The target is an NTF2 domain-containing protein from Mesangiospermae.

Target sequence: MDPDQVAKAFVEHYYTTFDANRTGLANLYQEGSMLTFEGQKIQGSQSIVAKLTSLPFAQCQHSITTVDCQPSGPAGGMLVFVSGNLQLAGEQHALKFSQMFHLMPTPSGSFYVLNDIFRLNYA

Starting minibinder sequence: SSPDEEKADQARRNLAYFEVLALDLLGSVKKMPDPREKRDAILRALRFAELDDSYLSEDERRRKRKVREKLEEMLREVREEVKEAEAAEAAAR

Predicted complex (target, then binder):
Amino acid sequence: MDPDQVAKAFVEHYYTTFDANRTGLANLYQEGSMLTFEGQKIQGSQSIVAKLTSLPFAQCQHSITTVDCQPSGPAGGMLVFVSGNLQLAGEQHALKFSQMFHLMPTPSGSFYVLNDIFRLNYA
Amino acid sequence: SSPDEEKADQARRNLAYFEVLALDLLGSVKKMPDPREKRDAILRALRFAELDDSYLSEDERRRKRKVREKLEEMLREVREEVKEAEAAEAAAR
């Protein structure tokens, strides 16, 4: 299994789901998962999805510029770092962002998000 | 494009960043448990309001001002929470 291909497939699925119906992301987070959004720390799948659905991103589209990945240790984890653009409906210019995912394997051979850090890249 | 168009484009991007951060904070600040984290988040958002807006339209500047005023009101309230938290910590020592 090629880590770069896994990371790119995860990123495509994540942002497609986010942009289409972000409540569909609930299955990617668990009770032990943590999101830091612009410095606000949020823990647990239910709280994380509630935060994501409350964001002022009613209609948005992510456009990914780069995806980097590397193994995060012997337990099959993967660090994924994303940079890209976030286009909001009604805005002329996209907002630049970066996001880090720490993915951990599930028993079914898929991945879930253990850690998630999101920043807008202003200036 | 001209240098003025580039400056107007940057000003509009800065406004968009400001509005996203501000609207998120206005909707979520009561859920944040640490008043110092609240204050710092509001101050960071307000830095976008300090950026040059001379290339924005009158409607855009009015929109920015309304959002800025709501954040500044929230900041005053949060600063009182910080003051109370710091006084309680000092008294406990």

Every structure and change in binding described here is a computed prediction, not a measurement.

## Position 30

Is the binder's p.Lys30Asp variant predicted to bind more or less avidly than the starting design? About equally avidly. Neither side chain at this loop position keeps contact with the target, which probably explains why reversing the charge matters little. The starting design remains the running best.

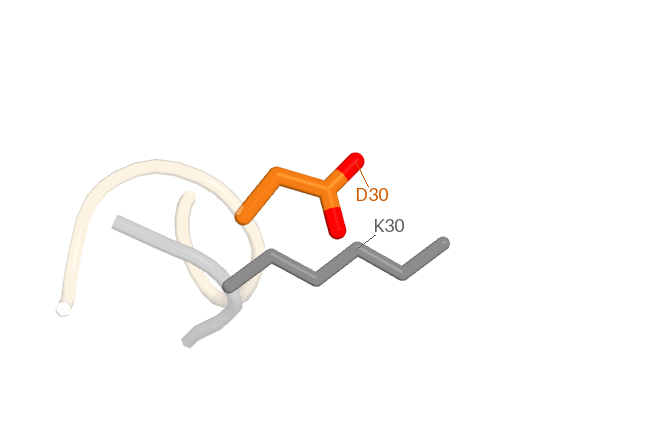
The p.Lys30Asp swap, old side chain gray and new orange, with no target residues (blue in other close-ups) near enough to draw. Throughout, dashed lines are the polar contacts of just the one model drawn; the discussion ignores those that don't recur across predictions.

## Positions 24 and 28

Say we put p.Asp24Glu/p.Ser28His into the binder: gain, loss, or no real change in predicted binding? Loss. Asp24 forms a salt bridge with target Lys51, while Ser28 only grazes target Gln40 and Lys51. The variant cannot be placed reliably, so its contacts are unknown and neither swap takes the blame alone.

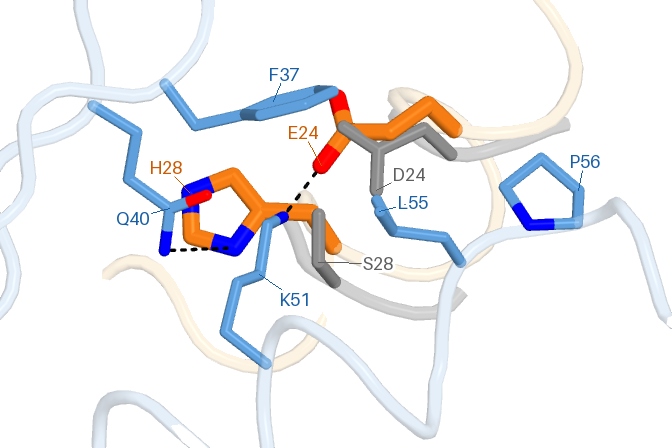
The p.Asp24Glu/p.Ser28His swaps beside target Gln40 and Lys51.

## Positions 9 and 24

What happens to predicted binding in the p.Asp9Thr/p.Asp24Glu variant? It likely goes down. Asp9 rests against target His93 and hydrogen-bonds to it, but the variant's placement is uncertain. Both variants with Glu24 lose, hinting that the longer acid fits poorly beside target Lys51, though neither isolates it.

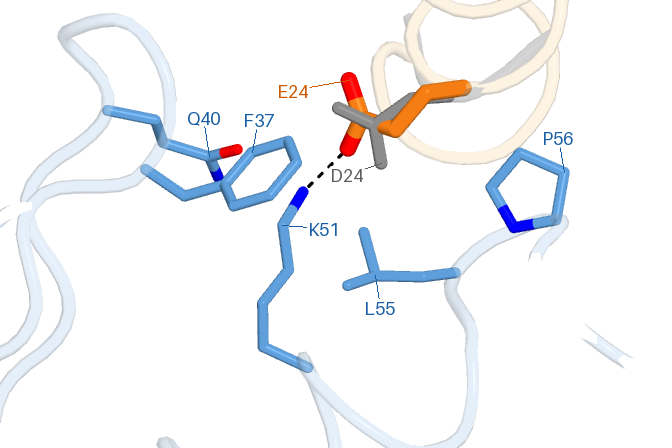
The p.Asp24Glu swap near target Phe37, Lys51 and Pro56.

## Positions 17, 20 and 30

Would p.Tyr17Ile/p.Val20Ser/p.Lys30Leu disrupt binding? Yes, binding is predicted to weaken. Tyr17 lies against target Leu95, Leu120, Asn121 and Tyr122, hydrogen-bonding to the backbone of Lys96 and Asn121. Val20 meets target Phe57 and Leu120. No dependable arrangement emerges for the variant, but removing a ring and introducing polar serine plausibly spoils this largely hydrophobic fit.

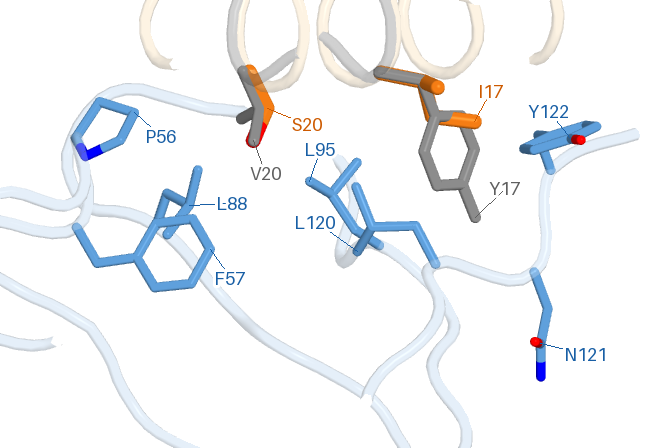
The p.Tyr17Ile/p.Val20Ser swaps laid onto the earlier design's pose, near target Phe57, Leu95 and Leu120.

## Position 58

How does p.Glu58Asp compare with the running best in predicted affinity? It matches closely. Neither acid, on the binder's third helix, holds on to the target. Elsewhere, binder Arg44 loses its salt bridge to target Glu38 at no evident cost.

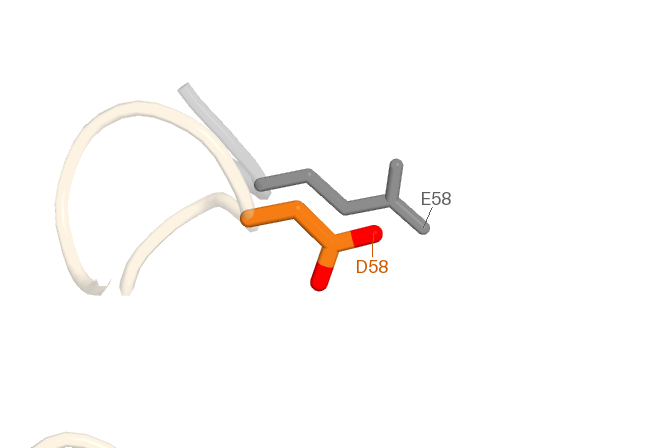
The p.Glu58Asp swap, with no target residue close enough to draw.

## Positions 19 and 44

Should we expect p.Glu19Lys/p.Arg44Asp to bind more or less avidly? More avidly, by prediction, and it becomes the running best. On the first helix, Glu19 sits near the like charge of target Glu91, whereas Lys19 forms a salt bridge with it. On the second, Asp44 gives up arginine's bonds to target Glu38 but removes a positive charge near target Arg119. Relief of repulsion at either site may contribute.

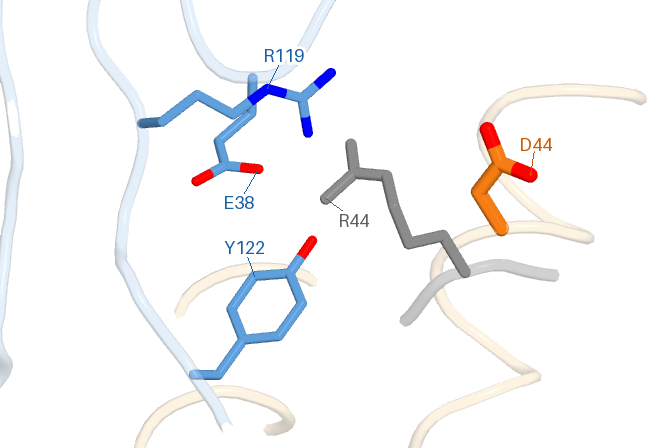
The p.Arg44Asp swap near target Glu38, Arg119 and Tyr122.

## Positions 13, 30 and 48

Say we add p.Arg13Ile/p.Lys30Asp/p.Phe48Leu: gain, loss, or no real change in modelled binding? Gain, and all three swaps carry forward. Ile13 touches target His93 and Leu48 touches target Tyr122, just as their predecessors do, while Asp30 has no lasting partner. These contacts do not explain the gain, though the earlier neutral result for Asp30 points toward the other swaps.

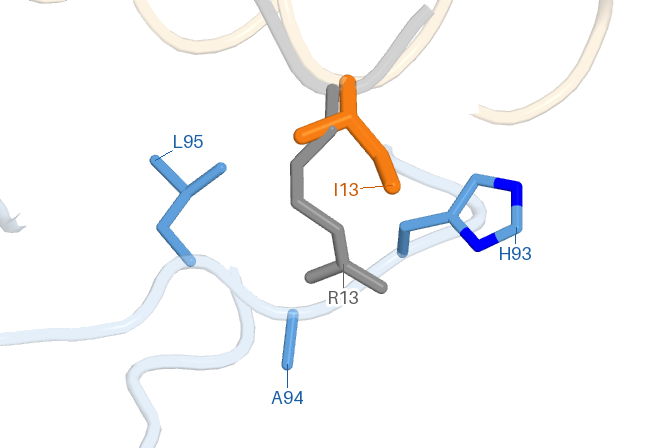
The p.Arg13Ile swap beside target His93, Ala94 and Leu95.

## Positions 13, 16 and 21

What happens to binding with p.Ile13Gln/p.Ala16Lys/p.Leu21Ile? It is predicted to fall sharply. Gln13 trades packing against target His93 for a hydrogen bond to the Ala94 backbone, and Ile21 adds contact with target Leu120. Lys16, much longer than alanine, pairs with target Glu91, while binder Lys19 loses that bridge. Binder Val20 and Leu23 also part from target Leu120 and Pro56, respectively. The new contacts may displace more useful ones.

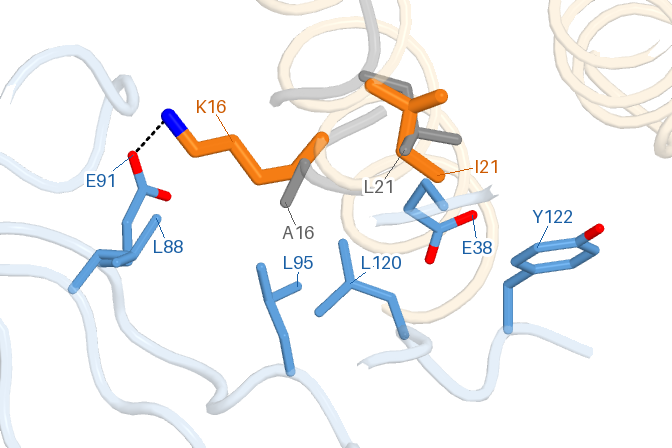
The p.Ala16Lys/p.Leu21Ile swaps near target Glu38, Glu91 and Leu120.

## Positions 19, 21 and 37

Would p.Lys19Thr/p.Leu21Phe/p.Glu37Arg disrupt binding? No, its predicted strength looks undisturbed, although the binder sits differently. Residue 19 leaves target Glu91 for Tyr122, residue 21 moves from target Glu38 and Tyr122 to His93, and residue 37 loses its hydrogen bond to the backbone of target Lys41. Similar outcomes can conceal different interfaces. The running best stands.

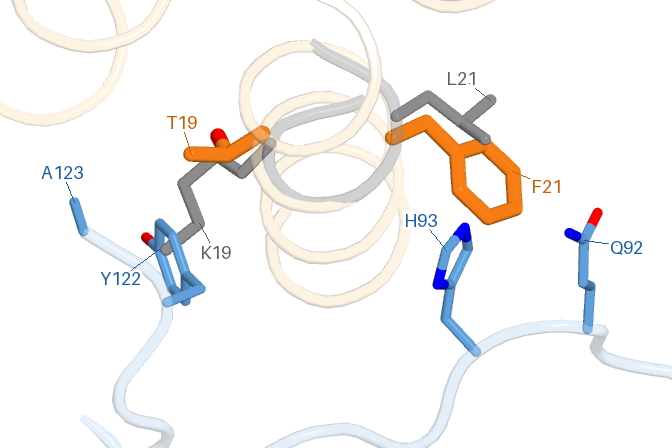
The p.Lys19Thr/p.Leu21Phe swaps near target His93 and Tyr122, with the old binder laid onto the new pose.

## Position 24

How does p.Asp24Leu compare with the running best in computed affinity? It falls short. Leucine reaches target Phe37, Pro56 and Phe57 but cannot form the salt bridge to Lys51. Binder Val20 also shifts from target Phe57 and Leu120 to Leu88 and Leu95. The added hydrophobic contact apparently does not repay these changes.

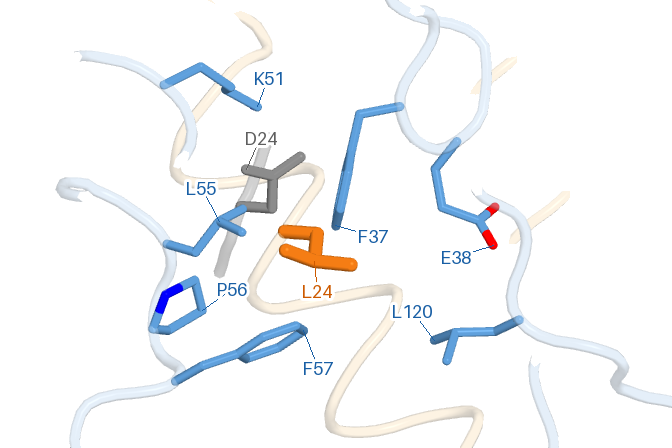
The p.Asp24Leu swap among target Phe37, Lys51, Pro56 and Phe57.

## Positions 16, 17 and 37

Is p.Ala16Leu/p.Tyr17Gln/p.Glu37Tyr predicted to bind more or less avidly? About equally avidly, so it is not kept. Leu16 presses against target Glu91 and Leu95, which alanine only brushes, and Tyr37 leans on target Lys41 instead of bonding to its backbone. Gln17 preserves part of tyrosine's role, touching target Leu95 and Tyr122 and bonding to the Asn121 backbone. Gains, including a salt bridge from binder Asp44 to target Arg119, may offset the losses.

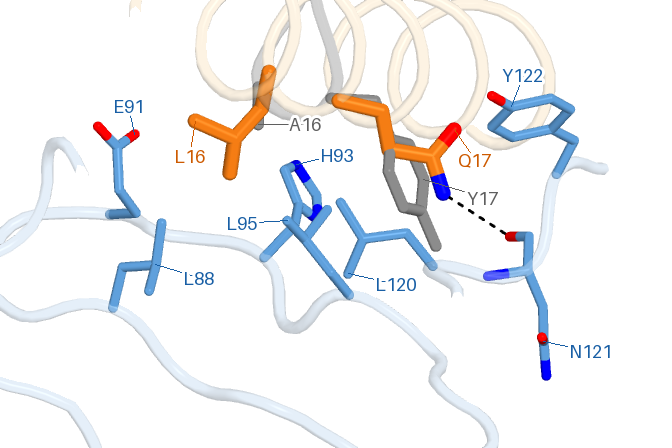
The p.Ala16Leu/p.Tyr17Gln swaps near target Glu91, Leu95 and Asn121.

## Arginine at 17

Say we introduce p.Tyr17Arg alone: gain, loss, or no real change in predicted binding? A large loss. The variant has no trustworthy placement, but a flexible, charged side chain probably suits the surface around target Leu95 and Leu120 much less than tyrosine's ring does.

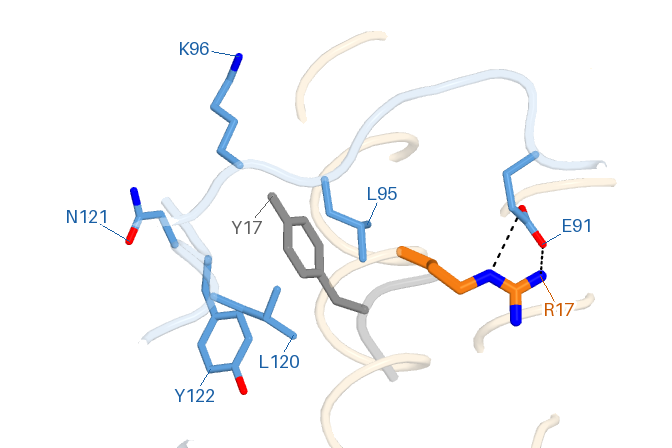
The p.Tyr17Arg swap near target Leu95, Leu120 and Tyr122.

## Tryptophan at 17

What happens to binding in the p.Tyr17Trp variant? It is expected to drop steeply. Tryptophan still meets target Leu120, Asn121 and Tyr122, but loses Leu95 and the backbone hydrogen bonds. Binder Leu21 also separates from target Tyr122. Being aromatic seems insufficient without suitable shape and hydrogen bonding.

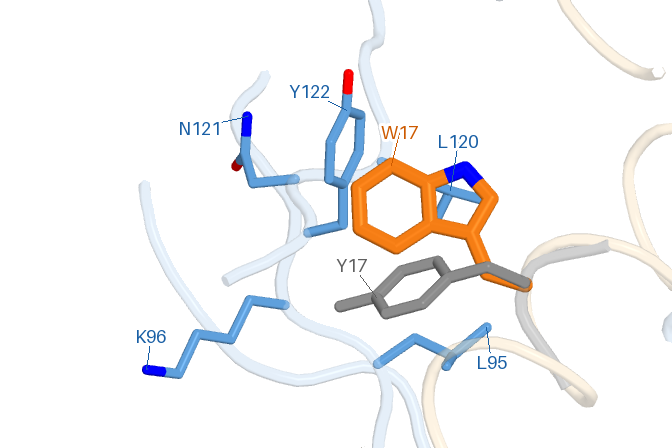
The p.Tyr17Trp swap beside target Leu95, Lys96 and Asn121.

## Position 32

Would p.Met32Ala disrupt binding? No, it enhances predicted binding and joins the running best. Shortening this loop residue removes its contact with target Gln40, yet binder Val20, Leu21 and Asp24 gain contact with target Leu95, Leu120 and Pro56, respectively. The smaller side chain may let the first helix settle more snugly.

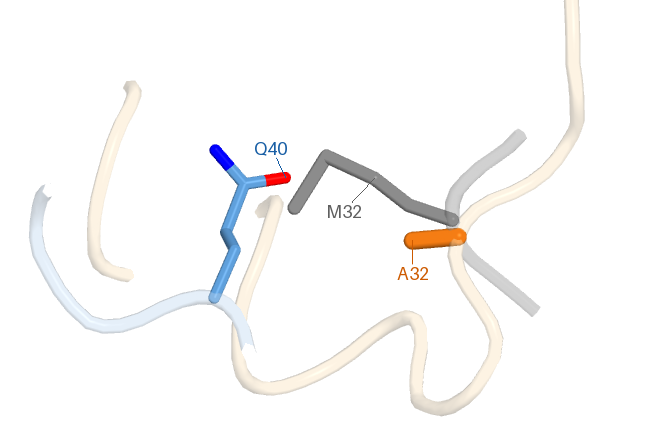
The p.Met32Ala swap near target Gln40.

## Position 28

How does p.Ser28Gln compare with the running best in modelled affinity? It outperforms it and is kept. Serine has no stable partner here, whereas the longer glutamine hydrogen-bonds to target Gln40. Binder Asp9 also gains a hydrogen bond to target His93. These bonds may outweigh the loss of the extra packing that comes with Ala32.

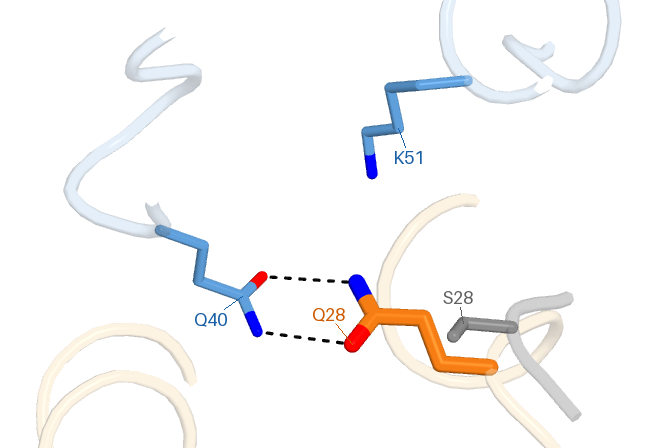
The p.Ser28Gln swap beside target Gln40 and Lys51.

## Glutamate at 17

Is p.Tyr17Glu predicted to bind more or less avidly than the running best? Far less avidly. Its contacts cannot be assigned with confidence, but replacing the ring with a charge beside target Leu95 and Leu120 is plausibly costly. Glutamate's carboxylate also cannot donate a hydrogen bond as tyrosine's hydroxyl can.

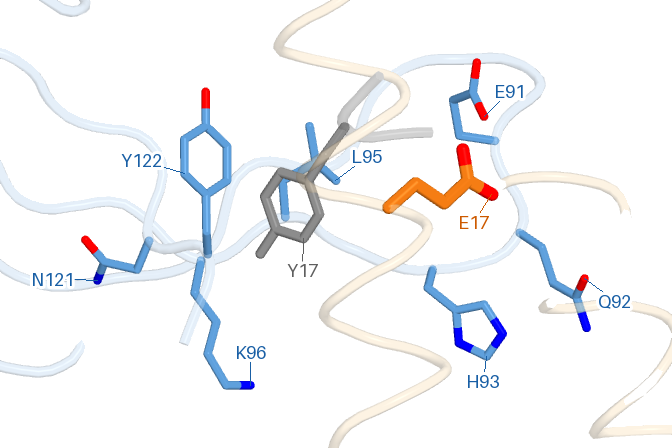
The p.Tyr17Glu swap near target Leu95, Lys96 and Tyr122.

## What the target wants

The best design carries p.Arg13Ile/p.Glu19Lys/p.Ser28Gln/p.Lys30Asp/p.Met32Ala/p.Arg44Asp/p.Phe48Leu. It is predicted to bind far better than the start, through a confidently modelled interface.

Final sequence: SSPDEEKADQARINLAYFKVLALDLLGQVDKAPDPREKRDAILDALRLAELDDSYLSEDERRRKRKVREKLEEMLREVREEVKEAEAAEAAAR

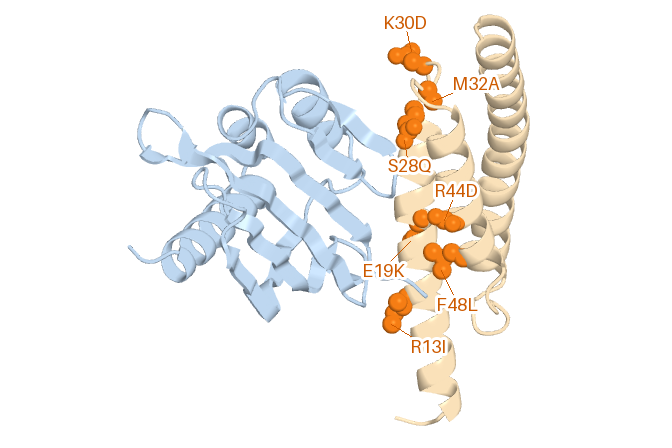
The final complex, with the target pale blue, the binder pale orange and side chains that differ from the start as orange spheres.

The predictions favor an interface carried by the binder's first helix, with Tyr17 combining ring packing and hydrogen bonding to the target backbone. Hydrophobic Ile13, Val20, Leu21 and Leu23 surround it, while Leu48 on the second helix meets target Tyr122. The favored polar pairings join binder Lys19 to target Glu91, Asp24 to target Lys51, Gln28 to target Gln40, Asp9 to target His93 and Glu37 to target Lys41. At binder position 32, small alanine is preferred to methionine.

The predictions argue against arginine, glutamate or tryptophan at binder position 17, where glutamine is tolerated in a variant with other swaps, and against leucine at 24. Glu24, Ser20 and Lys16 are also suspect, though none is tried alone. Above all, they caution against adding a contact at the expense of a well-placed salt bridge or hydrogen bond.